# Minibinder mutants against YveG

The target is the UPF0311 protein YveG from Halobacteria.

Target sequence: MADTRRDRPPEPTFEHAFDVEAEIDPAIEIGDTGDGHRRIIPIAGGTVSGRVEGEVLAAGADYQLFRADRPSTLVAKYAIETTDGDRIYVENEGIRFAPPEVSERIRDGRDVDPDQVYFRSVPSFETAPDLQWLTRSVFVATGVRMPDGVHLAVYRVA

Starting binder sequence: SEEEERRKRAALAKLEPRMERLGKRLQGAPPSEVRTAIEFAERIIRRNQEAPDGDPAQVEVLREFLARMQGELAKALQ

Predicted structure:
Amino acid sequence: MADTRRDRPPEPTFEHAFDVEAEIDPAIEIGDTGDGHRRIIPIAGGTVSGRVEGEVLAAGADYQLFRADRPSTLVAKYAIETTDGDRIYVENEGIRFAPPEVSERIRDGRDVDPDQVYFRSVPSFETAPDLQWLTRSVFVATGVRMPDGVHLAVYRVA
Amino acid sequence: SEEEERRKRAALAKLEPRMERLGKRLQGAPPSEVRTAIEFAERIIRRNQEAPDGDPAQVEVLREFLARMQGELAKALQ
């Protein structure tokens, strides 16, 4: 197969790495700014399962920016503590896009059909030496949003 | 079962300080934020009461928070 695709870099594949189920608090509304509608979503805790096992620490937030005519931008910064006591700093940048009616329901804190929402991100990590596999690869995540939580499935780009 | 009771106690132990932190954050907050928190609490209460294995102790924590937020909203609208 690879011998028939001259000069093309390798085709990526995706290996599931772990899931993050974050618990969130109600938004802190900054409101309309010169740069868009800003919200800060505190992260109140959560669980991590898979190749990383542990808890989401209650010390981070998702910084959301809504603009008309384009996807929302999401930057989450938070920490995970593994069952072995290691700590991982996570910075996850992504977008969330949905039709206007669905986006309004999200802003109102209501349930939505996840199939109507495009929610994708690229997390990066800073962590202890024994978890360096997290810093040696590129990861992507798919997400599902609920009124009180977020589920991210994190994949290594192989 | 003992597992279920352990899980409920752990969840309650996390919920109480979470609601205390959120309540402190929302003192004097704009009405829109207080309304969002009221709706947040009402949804969780409803889910807990509709669940076959819901925990009444968690509902009570959320109801105390809800009453506090309803007071904050009334003050903000004076």
């Amino acid at each position: 197969m690879a011998d028939t695709r001259r000069d093309r870099p390798p085709e990526p594949t995706f290996e599931h790495a772990f899931d993050v189920e974050a618990e969130i608090d109600p938004a802190i509304e900054i409101g309309d700014t010169g740069d868009g509608h800003r919200r800060i979503i505190p992260i109140a805790g959560g669980t991590v399962s898979g190749r990383v096992e542990g808890e989401v620490l209650a010390a981070g937030a998702d910084y959301q920016l809504f603009r008309a005519d384009r996807p929302s931008t999401l930057v989450a910064k938070y920490a995970i503590e593994t069952t072995d006591g290691d700590r991982i700093y996570v910075e996850n940048e992504g977008i969330r896009f949905a039709p206007p009616e669905v986006s309004e329901r999200i802003r109102d804190g209501r349930d939505v059909d996840p199939d109507q929402v495009y929610f994708r991100s690229v997390p990066s990590f800073e962590t202890a030496p024994d978890l360096q596999w997290l810093t040696r690869s590129v990861f992507v995540a798919t997400g599902v949003r609920m009124p009180d939580g977020v589920h991210l499935a994190v994949y290594r780009v192989a | 079962s003992e597992e279920e009771e352990r899980r409920k106690r752990a969840a309650l132990a996390k919920l109480e300080p979470r609601m205390e932190r959120l309540g402190k954050r929302l003192q004097g907050a704009p009405p829109s934020e207080v309304r969002t928190a009221i709706e947040f609490a009402e949804r969780i209460i409803r889910r807990n009461q509709e669940a076959p294995d819901g925990d009444p102790a968690q509902v009570e924590v959320l109801r105390e928070f809800l009453a506090r937020m309803q007071g904050e909203l009334a003050k903000a609208l004076q």

All structures and outcomes here are computed predictions, and none has been measured.

## E39Y

Glu39, on the binder's second helix, only grazes target Asp108. What happens when it becomes tyrosine?

The mutant ranks lower, so the starting design remains the current lead. No reliable binding pose emerges. The aromatic ring may be too bulky beside this part of the target.

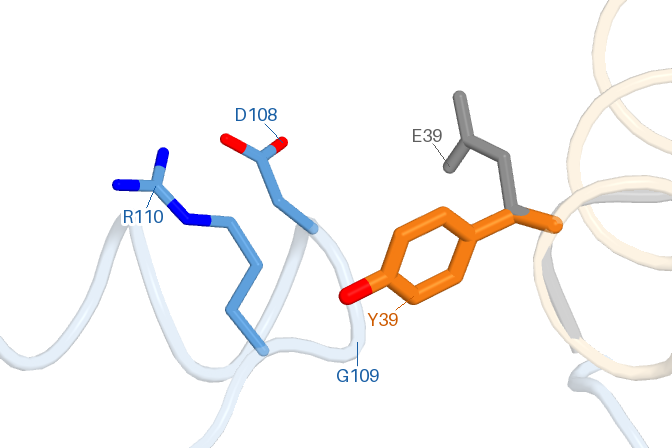
E39Y overlaid on the earlier pose, with the old side chain in gray, the new one in orange, and target Asp108, Gly109 and Arg110 in blue. Dashes in these pictures mark polar contacts in a single prediction; some don't hold up in repeat predictions, and the text doesn't count them.

## F40N

Binder Phe40, on helix 2, rests against target Pro26 and Asp148. How does asparagine fare in its place?

Predicted affinity increases, and this mutant becomes the current lead. Asn40 keeps the contact with Asp148, while binder Thr36 takes over at Pro26. Binder Arg43 loses a hydrogen bond to the backbone of target Gly109. A small polar amide probably suits the acidic neighbor better than a large nonpolar ring does.

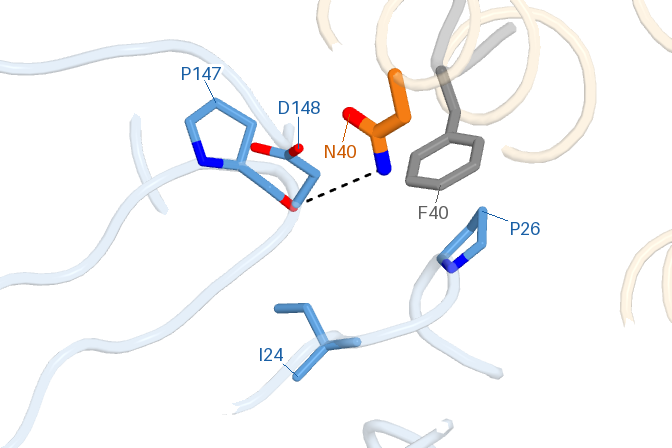
F40N with target Ile24, Pro26, Pro147 and Asp148.

## R43Y

One turn along helix 2, binder Arg43 lies against target Pro147. What does tyrosine do here?

The mutation is predicted to destabilize the complex and is dropped. The binder cannot be placed with confidence, perhaps because a rigid ring fits this space less easily than flexible arginine.

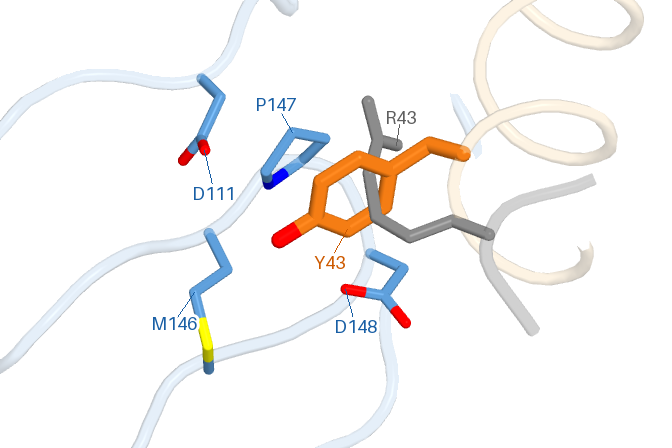
R43Y near target Asp111, Met146, Pro147 and Asp148.

## E39I

In the current lead, binder Glu39 just brushes target Gly109. Does a change to isoleucine matter?

It is predicted to be neutral and is not kept. Ile39 finds no lasting partner, which may explain the result, although binder Glu33 picks up a hydrogen bond to the backbone of target Glu29.

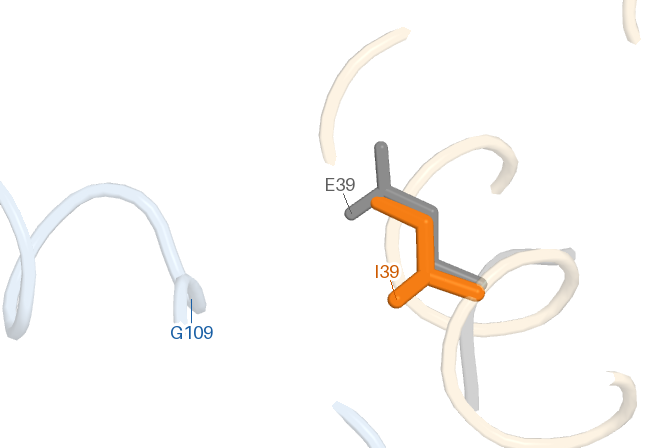
E39I beside target Gly109.

## R18N

Binder Arg18, on helix 1, forms salt bridges with target Glu23 and Asp25, hydrogen-bonds to the Ile24 backbone and leans on Ala44. What follows if it becomes asparagine?

Predicted affinity decreases sharply, so Arg18 stays. The mutant has no dependable pose. Short, uncharged asparagine cannot form salt bridges and is unlikely to span the same set of partners.

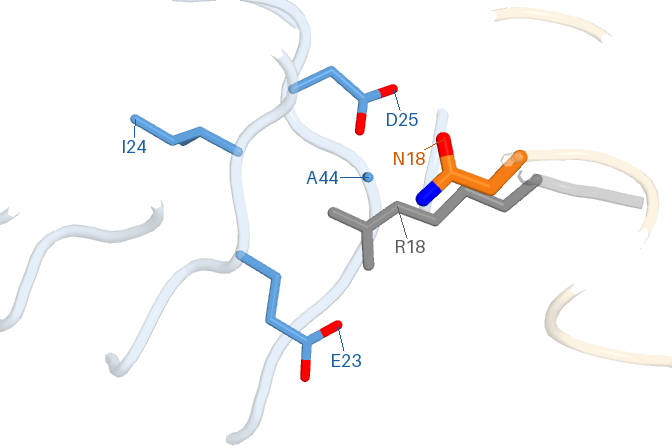
R18N laid onto the earlier pose, with target Glu23, Ile24, Asp25 and Ala44.

## E33Q

Binder Glu33, on helix 2, makes only glancing contact with target Pro26, Ala27 and Glu29 in the current lead. How does its amide counterpart, glutamine, compare?

This mutant ranks far lower and is set aside. Its placement is uncertain, and such light contacts do not explain so large an effect. The negative charge may matter, since the shape hardly changes.

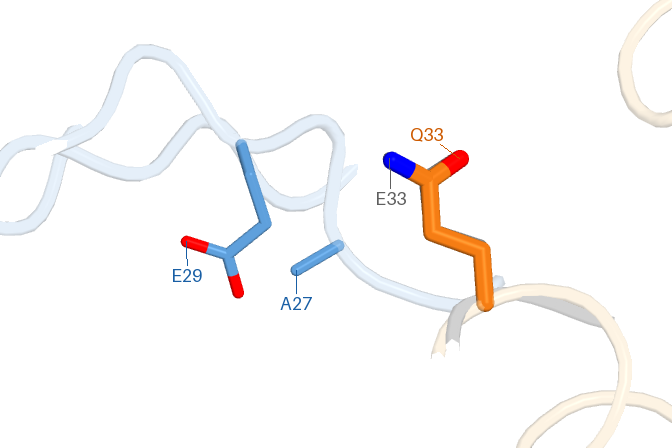
E33Q next to target Ala27 and Glu29.

## R18D

Binder Arg18 pairs with target Glu23 and Asp25 and also contacts Ile24 and Ala44. What is the effect of aspartate here?

The mutation is predicted to be strongly deleterious, and the lead is unchanged. No trustworthy pose is found. Aspartate probably repels the two target acids, though the asparagine result suggests that losing arginine is costly enough by itself.

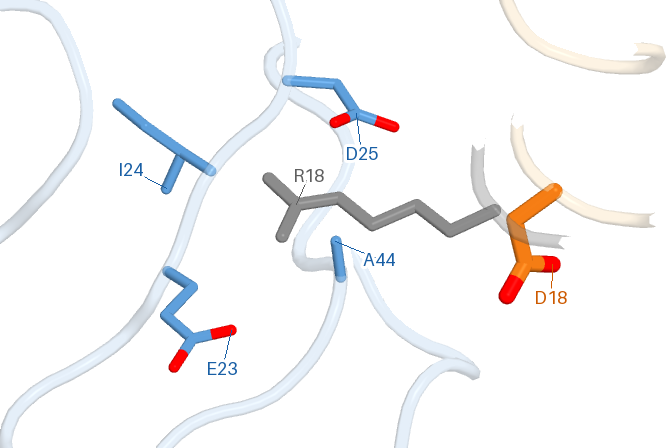
R18D superimposed on the earlier pose, with target Glu23, Ile24, Asp25 and Ala44.

## R43S

Binder Arg43 still sits against target Pro147. What happens with serine?

Predicted affinity increases greatly, making F40N/R43S the current lead. Ser43 nestles against target Pro147 and Asp148 and hydrogen-bonds to the latter. Elsewhere, binder Ala37 meets target Pro26, and binder Glu33 touches target Glu29 and hydrogen-bonds to its backbone. A small side chain likely lets helix 2 settle closer than either arginine or tyrosine allows.

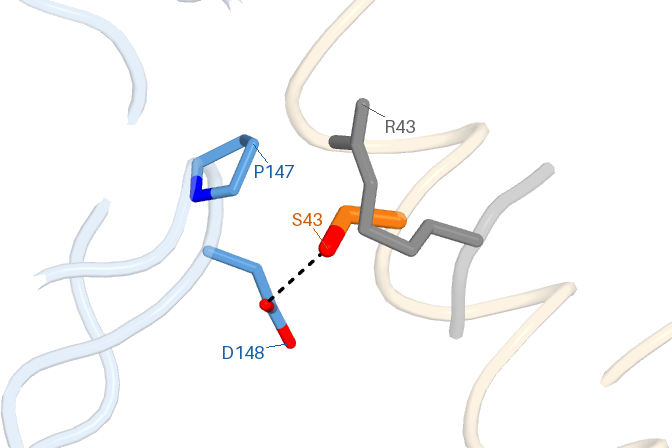
R43S with target Pro147 and Asp148.

## E33K

Binder Glu33 now lies against target Glu29 and hydrogen-bonds to its backbone. How does lysine fare here?

It is predicted to destabilize the complex severely, so Glu33 is retained. The mutant lacks a well-defined pose. Lysine's side chain cannot accept a hydrogen bond from the backbone, and together with the glutamine result this suggests a preference for a carboxylate.

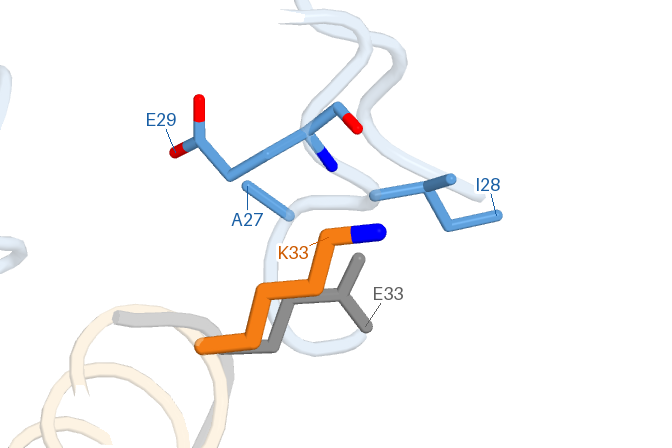
E33K overlaid on the earlier pose, with target Ala27, Ile28 and Glu29.

## N40R

In the current lead, binder Asn40 hydrogen-bonds to the backbones of target Ile24 and Pro147 and contacts Pro26 and Asp148. What does arginine do in this spot?

The mutant ranks far lower and is discarded. It yields no convincing pose. Arginine could in principle pair with Asp148, but the gap between these two target segments seems to suit compact asparagine better than either arginine or phenylalanine.

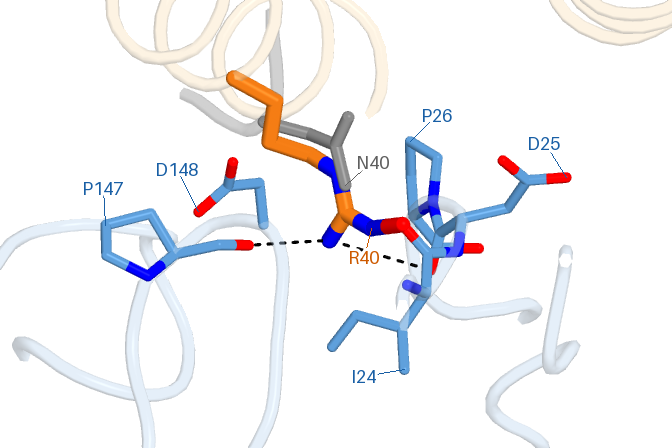
N40R among target Ile24, Asp25, Pro26, Pro147 and Asp148.

## E39I

With Ser43 in the binder, its Glu39 rests on target Gly109 and Arg110. How does isoleucine compare in this setting?

The mutation is predicted to be beneficial, and E39I/F40N/R43S becomes the current lead. Ile39 keeps both contacts and adds target Pro147. The same mutation was neutral earlier, so R43S has probably brought this position near enough for a nonpolar side chain to pack. A mutation's value can depend on the residues around it.

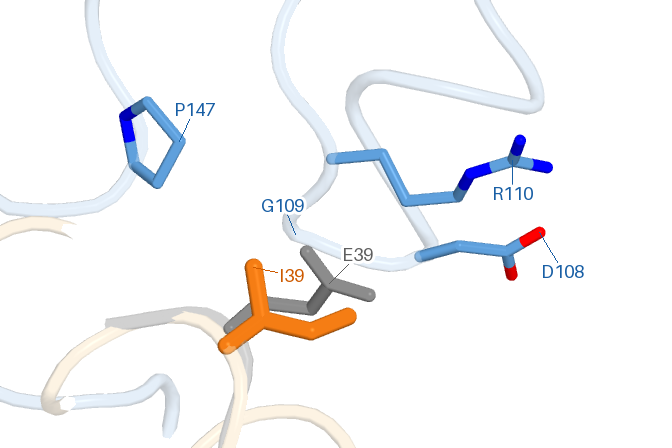
E39I with target Asp108, Gly109, Arg110 and Pro147.

## R25I

Binder Arg25, on helix 1, hydrogen-bonds to the backbones of target Pro26 and Ala27 and lies along Ile28. What if it becomes isoleucine?

Predicted affinity decreases steeply, and Arg25 stays. The binding pose is left unresolved. Isoleucine might suit nonpolar Ile28, but its side chain cannot donate hydrogen bonds to backbone carbonyls, a likely cause of the drop.

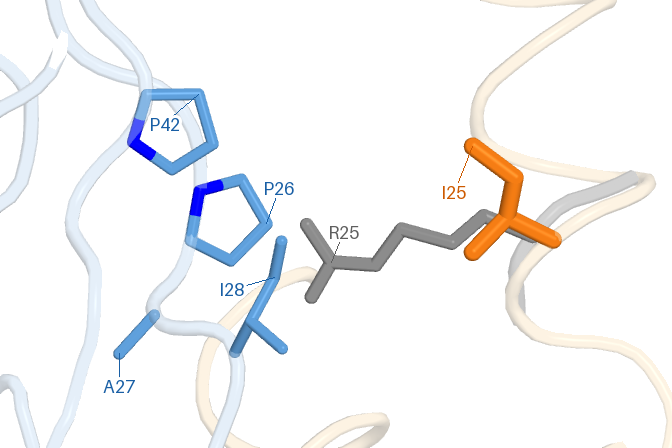
R25I laid onto the earlier pose, with target Pro26, Ala27, Ile28 and Pro42.

## L22K

Binder Leu22, on helix 1, covers target Asp25 and Pro26. What comes of placing lysine here?

This mutant ranks far lower and is not carried forward. The binder adopts a different pose, in which Lys22 touches target Glu23 and forms a salt bridge with Asp148. That new charge pair apparently cannot make up for losing leucine's packing and the original arrangement.

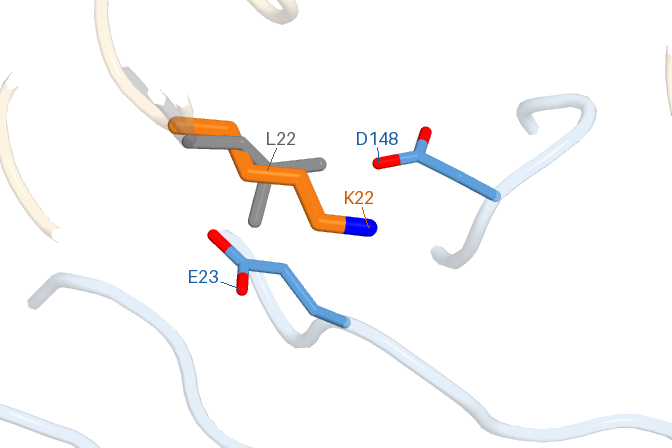
L22K with the old binder laid onto the new pose, near target Glu23 and Asp148.

## T36Y

Binder Thr36, on helix 2, touches target Pro26. Does tyrosine change the picture?

Predicted affinity is about the same, so the lead keeps Thr36. Tyr36 reaches target Pro26, Ala27, Asp108 and Gly109, while binder Ile39 loses its contact with Gly109. The gains and the loss may cancel, and a wider footprint need not improve a design.

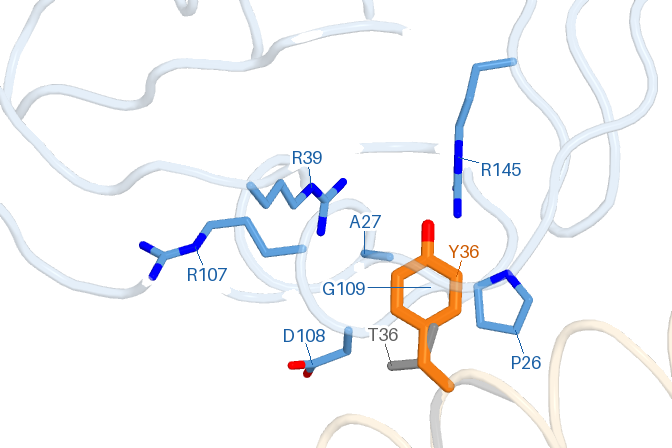
T36Y surrounded by target residues including Pro26, Ala27, Asp108 and Gly109.

## R25M

Binder Arg25 holds the backbone of target Pro26 and Ala27 and contacts Ile28. How does methionine compare?

It is predicted to be highly deleterious, leaving the lead as it is. No reliable pose results. Methionine is longer and more flexible than isoleucine yet also falls far short, which points to arginine's charged, hydrogen-bonding tip as the important feature.

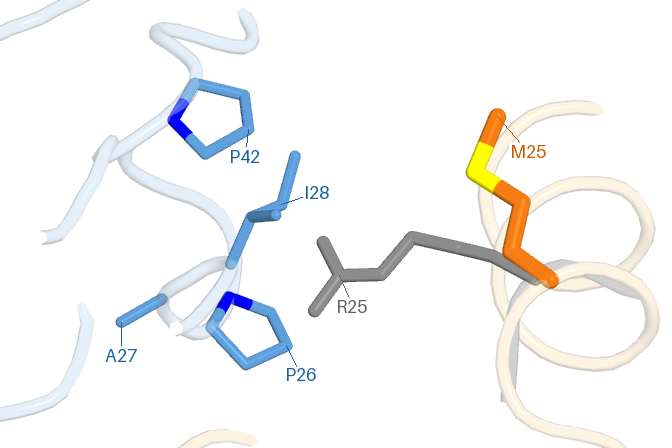
R25M superimposed on the earlier pose, with target Pro26, Ala27, Ile28 and Pro42.

## I39T

Binder Ile39 fits against target Gly109, Arg110 and Pro147. What happens when it becomes threonine?

The mutation is predicted to destabilize the complex greatly and is rejected. Thr39 only skims Gly109 and Arg110 and no longer meets Pro147. Binder Arg46 gains a salt bridge with target Asp111, but this seems not to offset the packing lost with a smaller, more polar side chain.

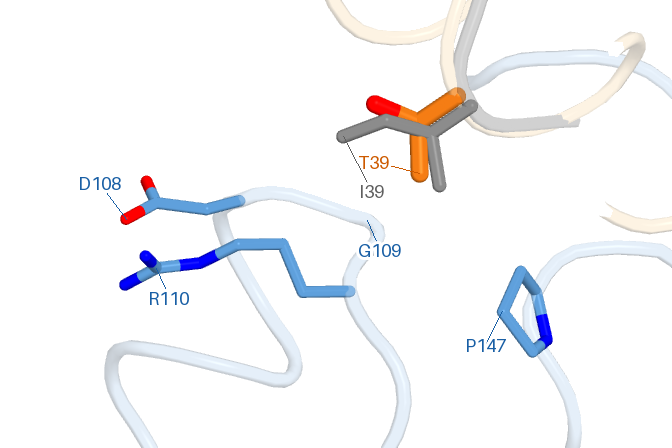
I39T with target Asp108, Gly109, Arg110 and Pro147.

## E39I/F40N/R43S

The best design overall carries E39I/F40N/R43S. It ranks far higher than the start, and its interface is predicted with confidence.

Final binder sequence: SEEEERRKRAALAKLEPRMERLGKRLQGAPPSEVRTAIINAESIIRRNQEAPDGDPAQVEVLREFLARMQGELAKALQ

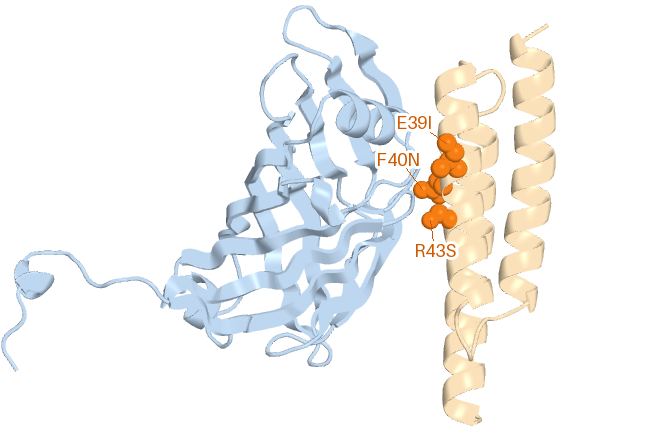
The final complex, with the target in pale blue, the binder in pale orange and the E39I/F40N/R43S side chains as orange spheres.

## What this target wants from a binder

On binder helix 1, the predictions favor Arg18 for target Glu23 and Asp25, nonpolar Leu22 over target Pro26, and Arg25 for the backbone of target Pro26 and Ala27.

On binder helix 2, they favor acidic Glu33 at the backbone of target Glu29, and compact polar residues, Asn40 and Ser43, against the target's Pro147 and Asp148 loop. With Ser43 present, hydrophobic Ile39 is preferred beside target Gly109, Arg110 and Pro147. Binder position 36 tolerates threonine or tyrosine. Binder Lys14 and Arg47 add modelled salt bridges to target Glu55 and Asp148, respectively, though no mutant tests them.

The predictions argue against bulky side chains at binder positions 40 and 43, tyrosine or threonine at 39, lysine at 22, and giving up Arg18, Arg25 or Glu33.